Substitutions in a minibinder against the Pseudomonas UPF0311 protein C8K61_102486

The starting design was an 88-residue helical minibinder that laid its fourth helix across the strands of the target, the Pseudomonas UPF0311 protein C8K61_102486. All structures and binding outcomes here were computed, and none was measured.

Target: MPEPTLQLAMYLSVQIGSGISRGRTELGERIDYPILGGRFAGPGLEGVVPGGGADYYLELDDGTGVLDANYQLHCDDGAVIGVRNRGLLRLTEKGQRLAQSQWPIPEHEYRCRCTPQFTTDSPRYQWLTQHLFLGVVTYPAEHGVWIECYRVD

Starting binder: MTLRELLRELLDLAFEDNDEVKEAVERQGFDPEEVKRAVEEVIDDDDLTPEERAREARHVVYKDVVLIGDVPERIREILNRAREELER

Folding the sequences together gives this model.
Amino acid sequence: MPEPTLQLAMYLSVQIGSGISRGRTELGERIDYPILGGRFAGPGLEGVVPGGGADYYLELDDGTGVLDANYQLHCDDGAVIGVRNRGLLRLTEKGQRLAQSQWPIPEHEYRCRCTPQFTTDSPRYQWLTQHLFLGVVTYPAEHGVWIECYRVD
Amino acid sequence: MTLRELLRELLDLAFEDNDEVKEAVERQGFDPEEVKRAVEEVIDDDDLTPEERAREARHVVYKDVVLIGDVPERIREILNRAREELER
């Protein structure tokens, strides 16, 4: 069989708040980014991201960012989907220097990939619990997160 | 209306002089001209079969639904009709 393929599941535009440092730990620096809102859409689903939850971000000593976002999707038909989205953010050396004084930085100065997981008791959206997903994350604005979510087939 | 015709109407109504759409796209950090160009590329590629065009259109239609959000109702109706064609 050929290699696995990707099919678009949804786009998400997520608004976050300013980071709230929890200080440096043995693992690295902990910074929580509150989820303030957003929208999502894809084949067979559409809705809003309500305020609530956060990305419980960890910056490792080697500069790797570890995303661990927990929030909800509220579908237009009233269903609720839980999201746990873990990922890795790597910056180039130039990107690390730029990030000290600005955010976002140019897209070629970072790479962010994630593995969102979904929970729901809605029969219409239960397929989200039955597949693995891969996400591509970009930062189009200082408080904006763009996520392209793909089902792995 | 075909998916190509719906995308042409979307282009004309949403991207050819619409300050509300421009502001919504910019607010999210995107360049309205790049978003417009992505739609144009799907419309203008005469080498695509209808099935290939639908596959390419998925990426622009759903992105536009997210970026444009709560737009004038006539633009939303065009987006909904395009989604119906993509989900057939």

On binder helix 4, Y62 and V66 sat against target Y11 and A41, while K63, V66 and L67 met target W146. Alongside them, binder D70 paired with target R39, and R76 and R83 on helix 5 paired with target E46. Below, residues belong to the binder unless marked as the target's, and the template is the best design so far.

1. The G29→Y/Y62→F/L67→N mutant carried a large predicted loss of affinity. Y62 had covered target L8, Y11 and A41 through P43, L67 had rested on target W146, and loop residue G29 had grazed target P140 and A141. The mutant could not be placed reliably, so a crowded loop, a missing hydroxyl and lost hydrophobic packing all remained possible causes.

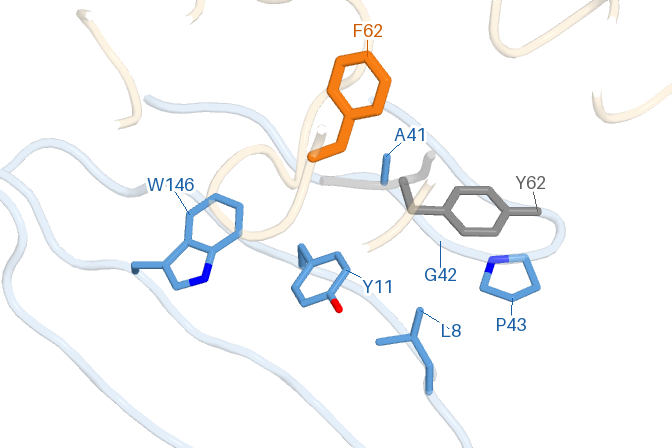
Y62→F is overlaid on the earlier pose near target L8, Y11, P43 and W146, with the old side chain gray, the new one orange and target residues blue. In every panel, a dashed line is a polar contact in that particular model; the description keeps to bonds found in a majority of the models.

2. Basically, V66→W/G69→I pushed predicted binding sharply downward. V66 had nestled among target Y11, S13, R39, F40, A41 and W146, whereas tryptophan only brushed target R39, as did either residue at 69. The R76 salt bridge also disappeared, suggesting that added bulk displaced the binder.

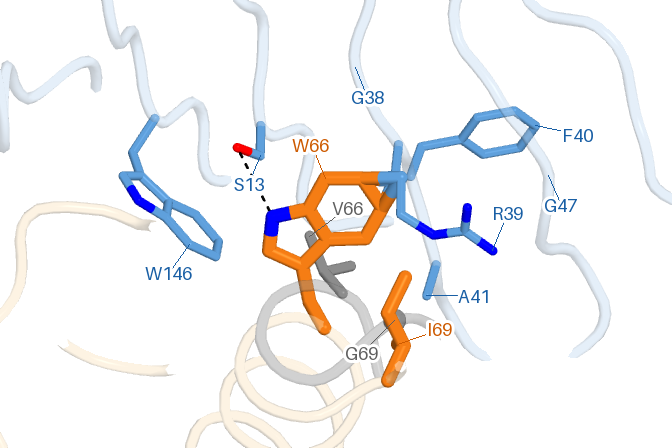
V66→W/G69→I is shown with target S13, R39, F40, A41 and W146.

3. F30→R/V65→N/D70→N was expected to weaken the complex greatly. It removed the ring lying on target P140 and W146, the valine against target A41 and E46, and the charge pairing with target R39. No dependable pose emerged to show which loss mattered most.

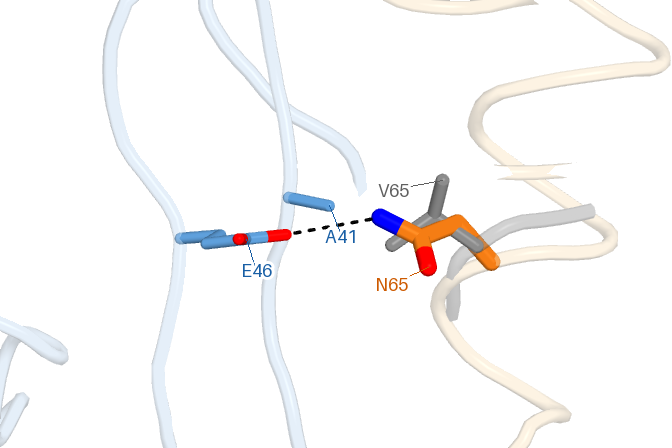
V65→N is shown beside target A41 and E46.

4. Binding was modelled for V66→Y/R83→N, which hurt it badly. R83 had bridged to target E46 and hydrogen-bonded to the backbone of target G42 and L45. Asparagine is short and uncharged, and another large ring at 66 may have fitted poorly, but the binding mode was too uncertain to tell.

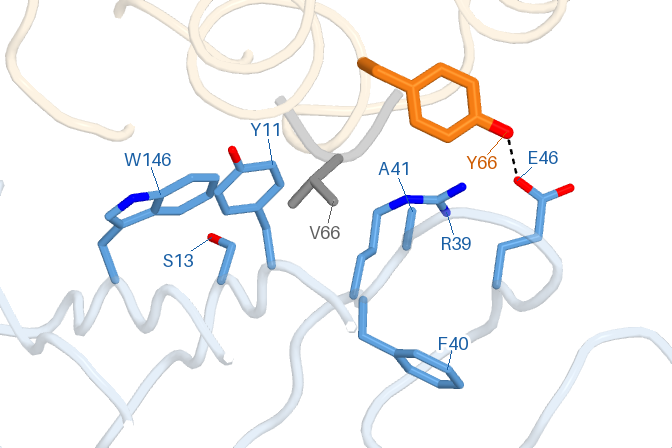
V66→Y is shown among target Y11, S13, R39, A41 and W146.

5. The D44→E/R53→L mutant showed improved predicted binding and became the template. These positions, on helices 3 and 4, had no lasting target contact before or after. Glutamate favors helices more than aspartate does, so the fold may have benefited, but the contacts offered no explanation.

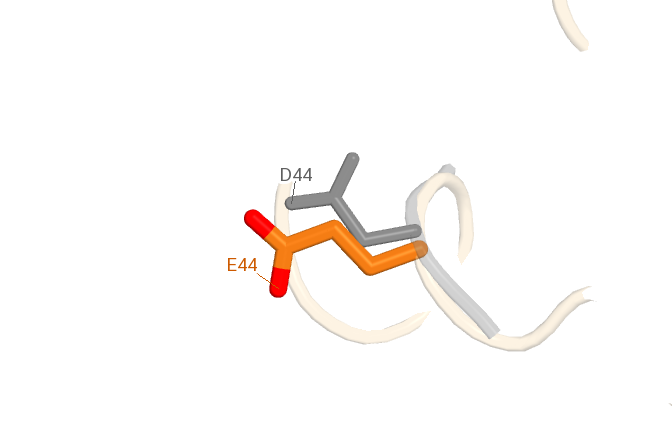
D44→E is shown with no target residue close enough to draw.

6. The computed affinity of A38→R/R58→A stayed roughly level, and the template was kept. Position 38 on helix 3 made no steady target contact. On helix 4, R58 had leaned on target L8 and P43, while alanine only grazed that leucine. New hydrogen bonds from R83 and E87 to the target backbone may have offset the lost packing.

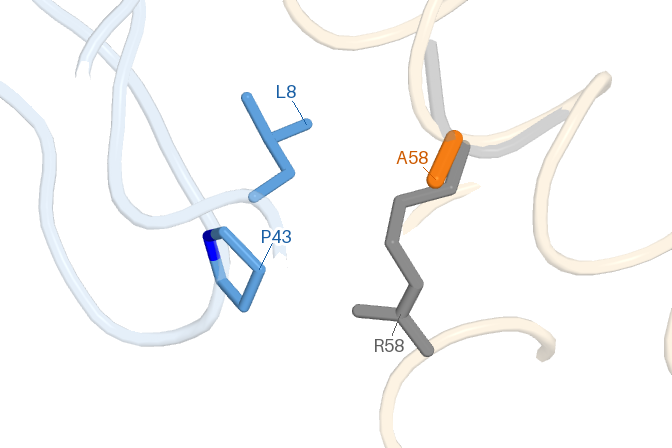
R58→A is shown with target L8 and P43.

7. In the modelled complex, K63→V/R76→A was a strongly affinity-reducing change. The long K63 side chain had lain against target Y11 and W146, and R76 had paired with target E46. The short replacements probably could do neither job, though no convincing pose was found.

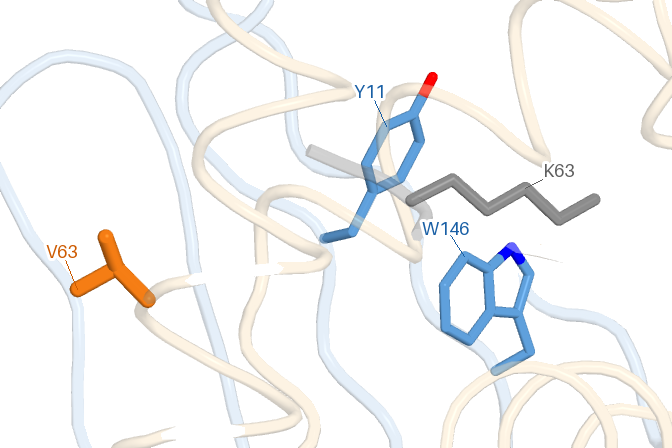
K63→V is overlaid on the earlier pose beside target Y11 and W146.

8. F15→Y/E16→G/E26→R moved predicted binding essentially nowhere and was not kept. The sites lay on helix 1, the following loop and helix 2, and neither the old nor the new residues engaged the target steadily.

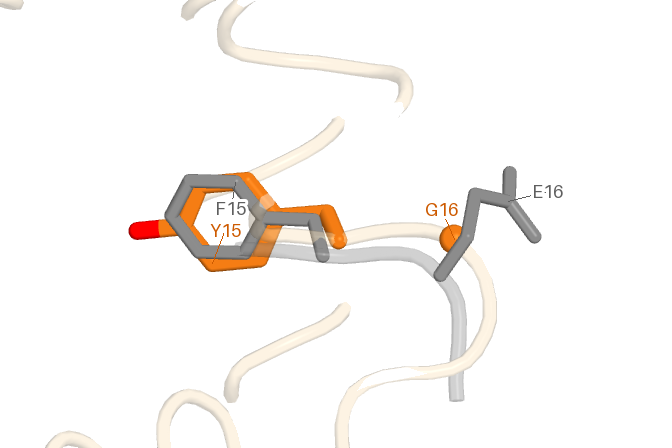
F15→Y/E16→G is shown with no target residue nearby.

9. F30→L/R76→Q/E87→H was expected to weaken the complex severely. L30 still met target P140 but lost target W146, Q76 gave up the salt bridge to target E46, and H87 only skimmed target P43, where glutamate had packed. Loosening several sites together plausibly explained the drop.

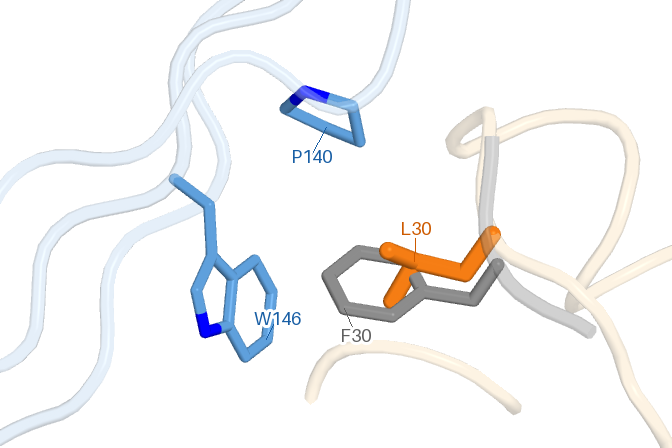
F30→L is shown with target P140 and W146.

10. Binding was computed for Q28→L/A54→R/R58→A, which helped it, and this became the template. On helix 2, position 28 traded a hydrogen bond to target S13 for glancing contacts around it. Position 54 had no steady contact, and A58 again shed packing. Backbone hydrogen bonds appeared from H59, R83 and E87 to target Y11, L45 and G44, respectively, hinting at better seating without singling out a substitution.

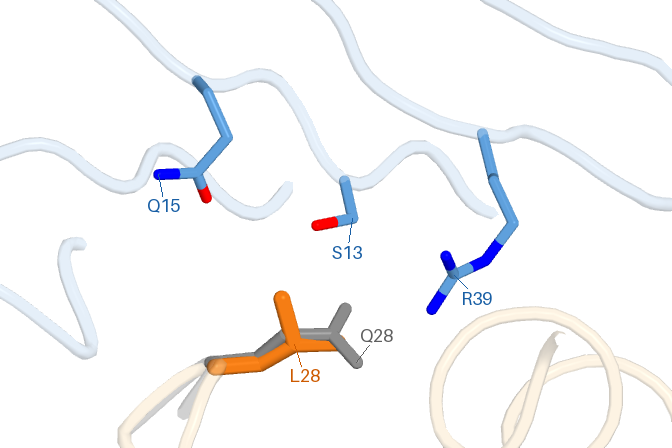
Q28→L is shown near target S13, Q15 and R39.

11. The F30→L/H59→M/G69→A mutant showed greatly reduced predicted binding and no trustworthy pose. H59 on helix 4 had touched target L8 and Y150 and hydrogen-bonded to target Y11. Methionine lacks histidine's polar ring, but F30→L, shared with mutant 9, was also a suspect.

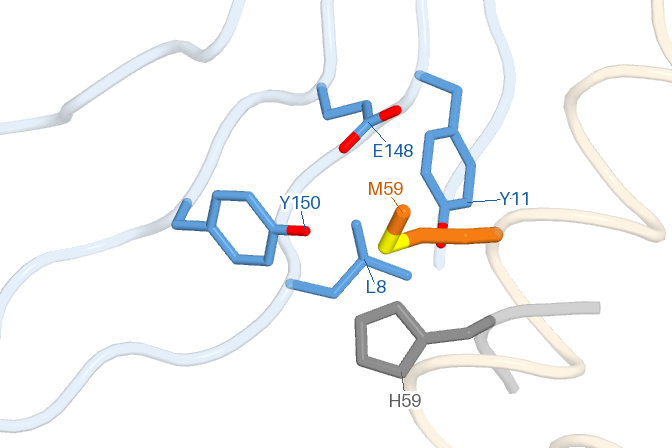
H59→M is shown with target L8, Y11, E148 and Y150.

12. The predicted affinity of E26→R/E77→A/N80→D stayed about level with the template, which was retained. These positions on helices 2 and 5 had no stable target partners before or after, which probably explained their tolerance of altered charge.

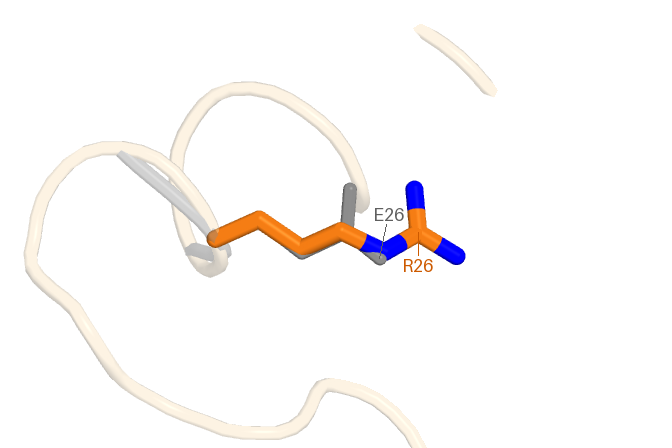
E26→R is shown with no target residue in range.

13. L28→D/L67→M was an affinity-reducing change in the model. D28 gained a hydrogen bond to target Q15 and a salt bridge to target R39, and M67 still lay on target W146. However, H59 lost its backbone bond to target Y11. The new polar contacts may not have repaid the cost of stripping water from a carboxylate.

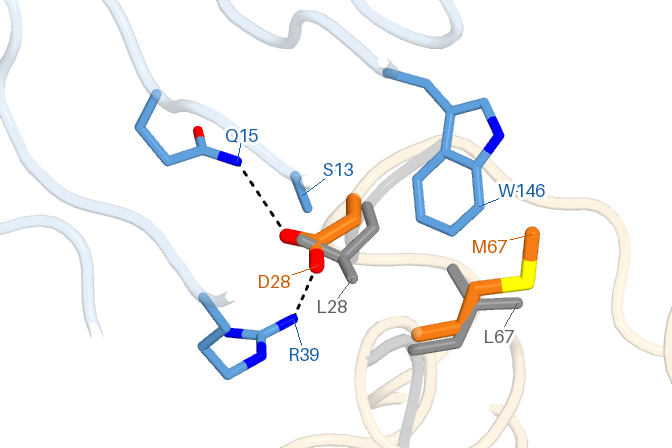
L28→D/L67→M is shown with target S13, Q15, R39 and W146.

14. Basically, A58→E/K63→E/R76→H drove predicted binding far downward. E58 picked up packing against target L8, but E63 lost target W146 and H76 lost target E46. Backbone hydrogen bonds to target Y11, R39 and L45 also vanished. As in mutant 7, the reach and positive charge of K63 and R76 may have been missed.

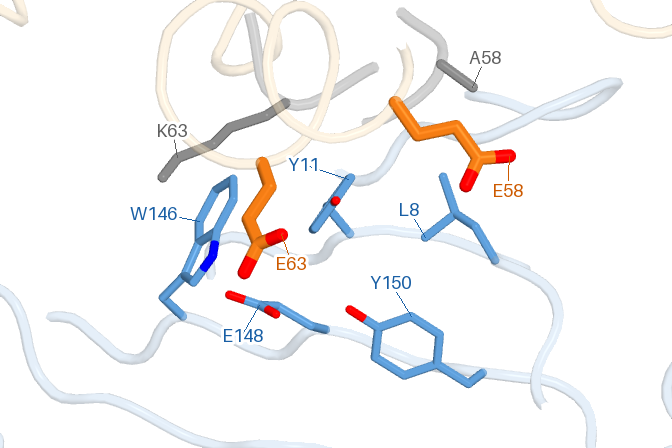
K63→E/A58→E is shown with target L8, Y11, W146, E148 and Y150.

15. The E16→G/D19→P/P72→D mutant showed improved computed binding and became the template. None of these sites held a target contact, and V66 actually lost packing against target S13, so contacts did not explain the gain. The loop changes at 16 and 72, or proline early in helix 2, may have favored the bound shape.

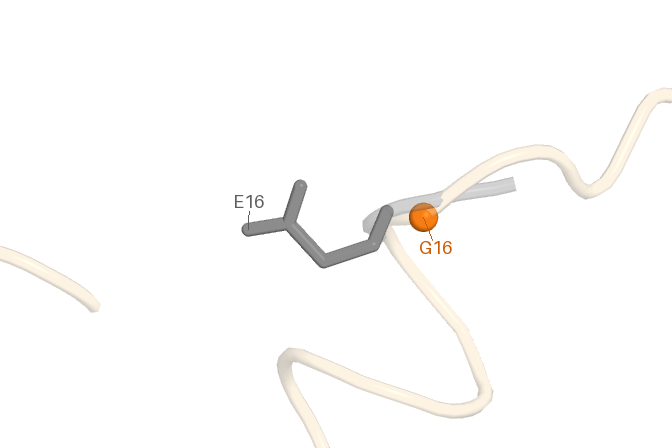
E16→G is shown without any target residue nearby.

16. The predicted affinity of L28→N/G69→P/E87→M sank below the template's. N28 hydrogen-bonded to target S13, and P69 pressed against target R39. M87 still met target P43 but lost glutamate's hydrogen bond to the backbone of target G44, while H59 lost its backbone bond to target Y11. Those losses, or a constrained loop, perhaps outweighed the gains.

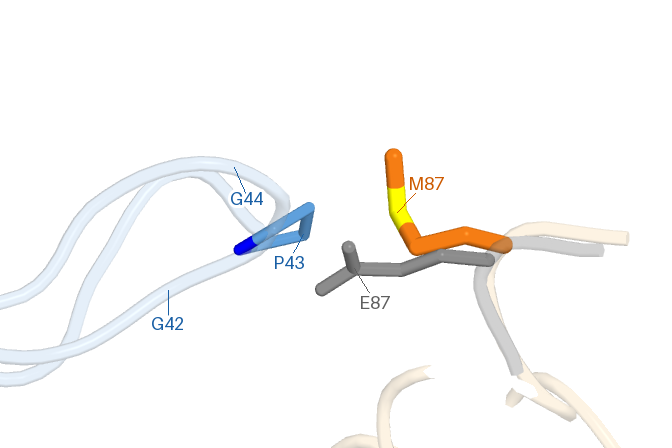
E87→M is shown beside target G42, P43 and G44.

17. Y62→A/G69→A/R83→L was expected to weaken the complex. A62 kept target Y11 but no longer covered target A41 through P43, and A69 lost its light contact with target R39. L83 could not supply arginine's salt bridge or hydrogen bonds, and H59 stopped bonding to target Y11. A poorer grip around target G42 was a likely cause.

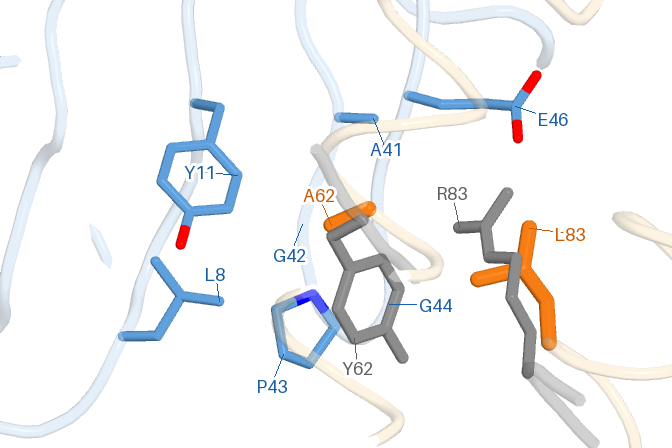
Y62→A/R83→L is shown with target Y11, A41, G42, P43 and E46.

18. Binding was modelled for L28→G/A58→I/H59→N, which hurt it. G28 only brushed target P140, while I58 gained packing against target L8. N59 kept one hydrogen bond to target Y11 but lost the backbone bond and the packing against target L8 and Y150, and L67 slipped off target W146. Polarity alone seemed an incomplete replacement for histidine.

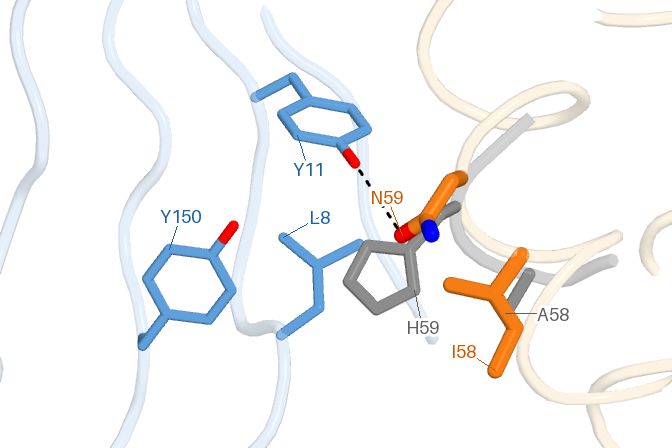
H59→N/A58→I is shown with target L8, Y11 and Y150.

The best design overall was mutant 15, predicted to bind far better than the start. It carried E16→G/D19→P/Q28→L/D44→E/R53→L/A54→R/R58→A/P72→D.

Final binder: MTLRELLRELLDLAFGDNPEVKEAVERLGFDPEEVKRAVEEVIEDDDLTPEELRREAAHVVYKDVVLIGDVDERIREILNRAREELER

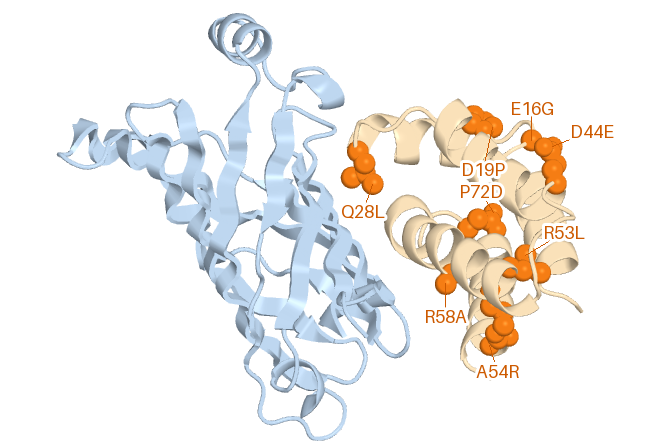
The final complex is shown with the target pale blue, the binder pale orange and side chains differing from the start as orange spheres.

The predictions favored a helix 4 with compact, hydrophobic V65 and V66 over target A41, and with H59, Y62 and the long K63 around target Y11. Aromatic F30 and aliphatic L67 covered target W146. Around that core they favored acidic D70 opposite target R39, arginines at 76 and 83 opposite target E46, and E87 against the target's P43–G44 loop. Substitutions always came in groups, so these individual roles remained inferences.

The predictions disfavored mutants with large rings at 66, shorter side chains at 76 or 83, or replacements for F30, H59, Y62 or K63, and extra polar contacts at 28 did not guarantee a gain. The predicted improvements came from leaving the core intact while changing its rim and positions away from the target.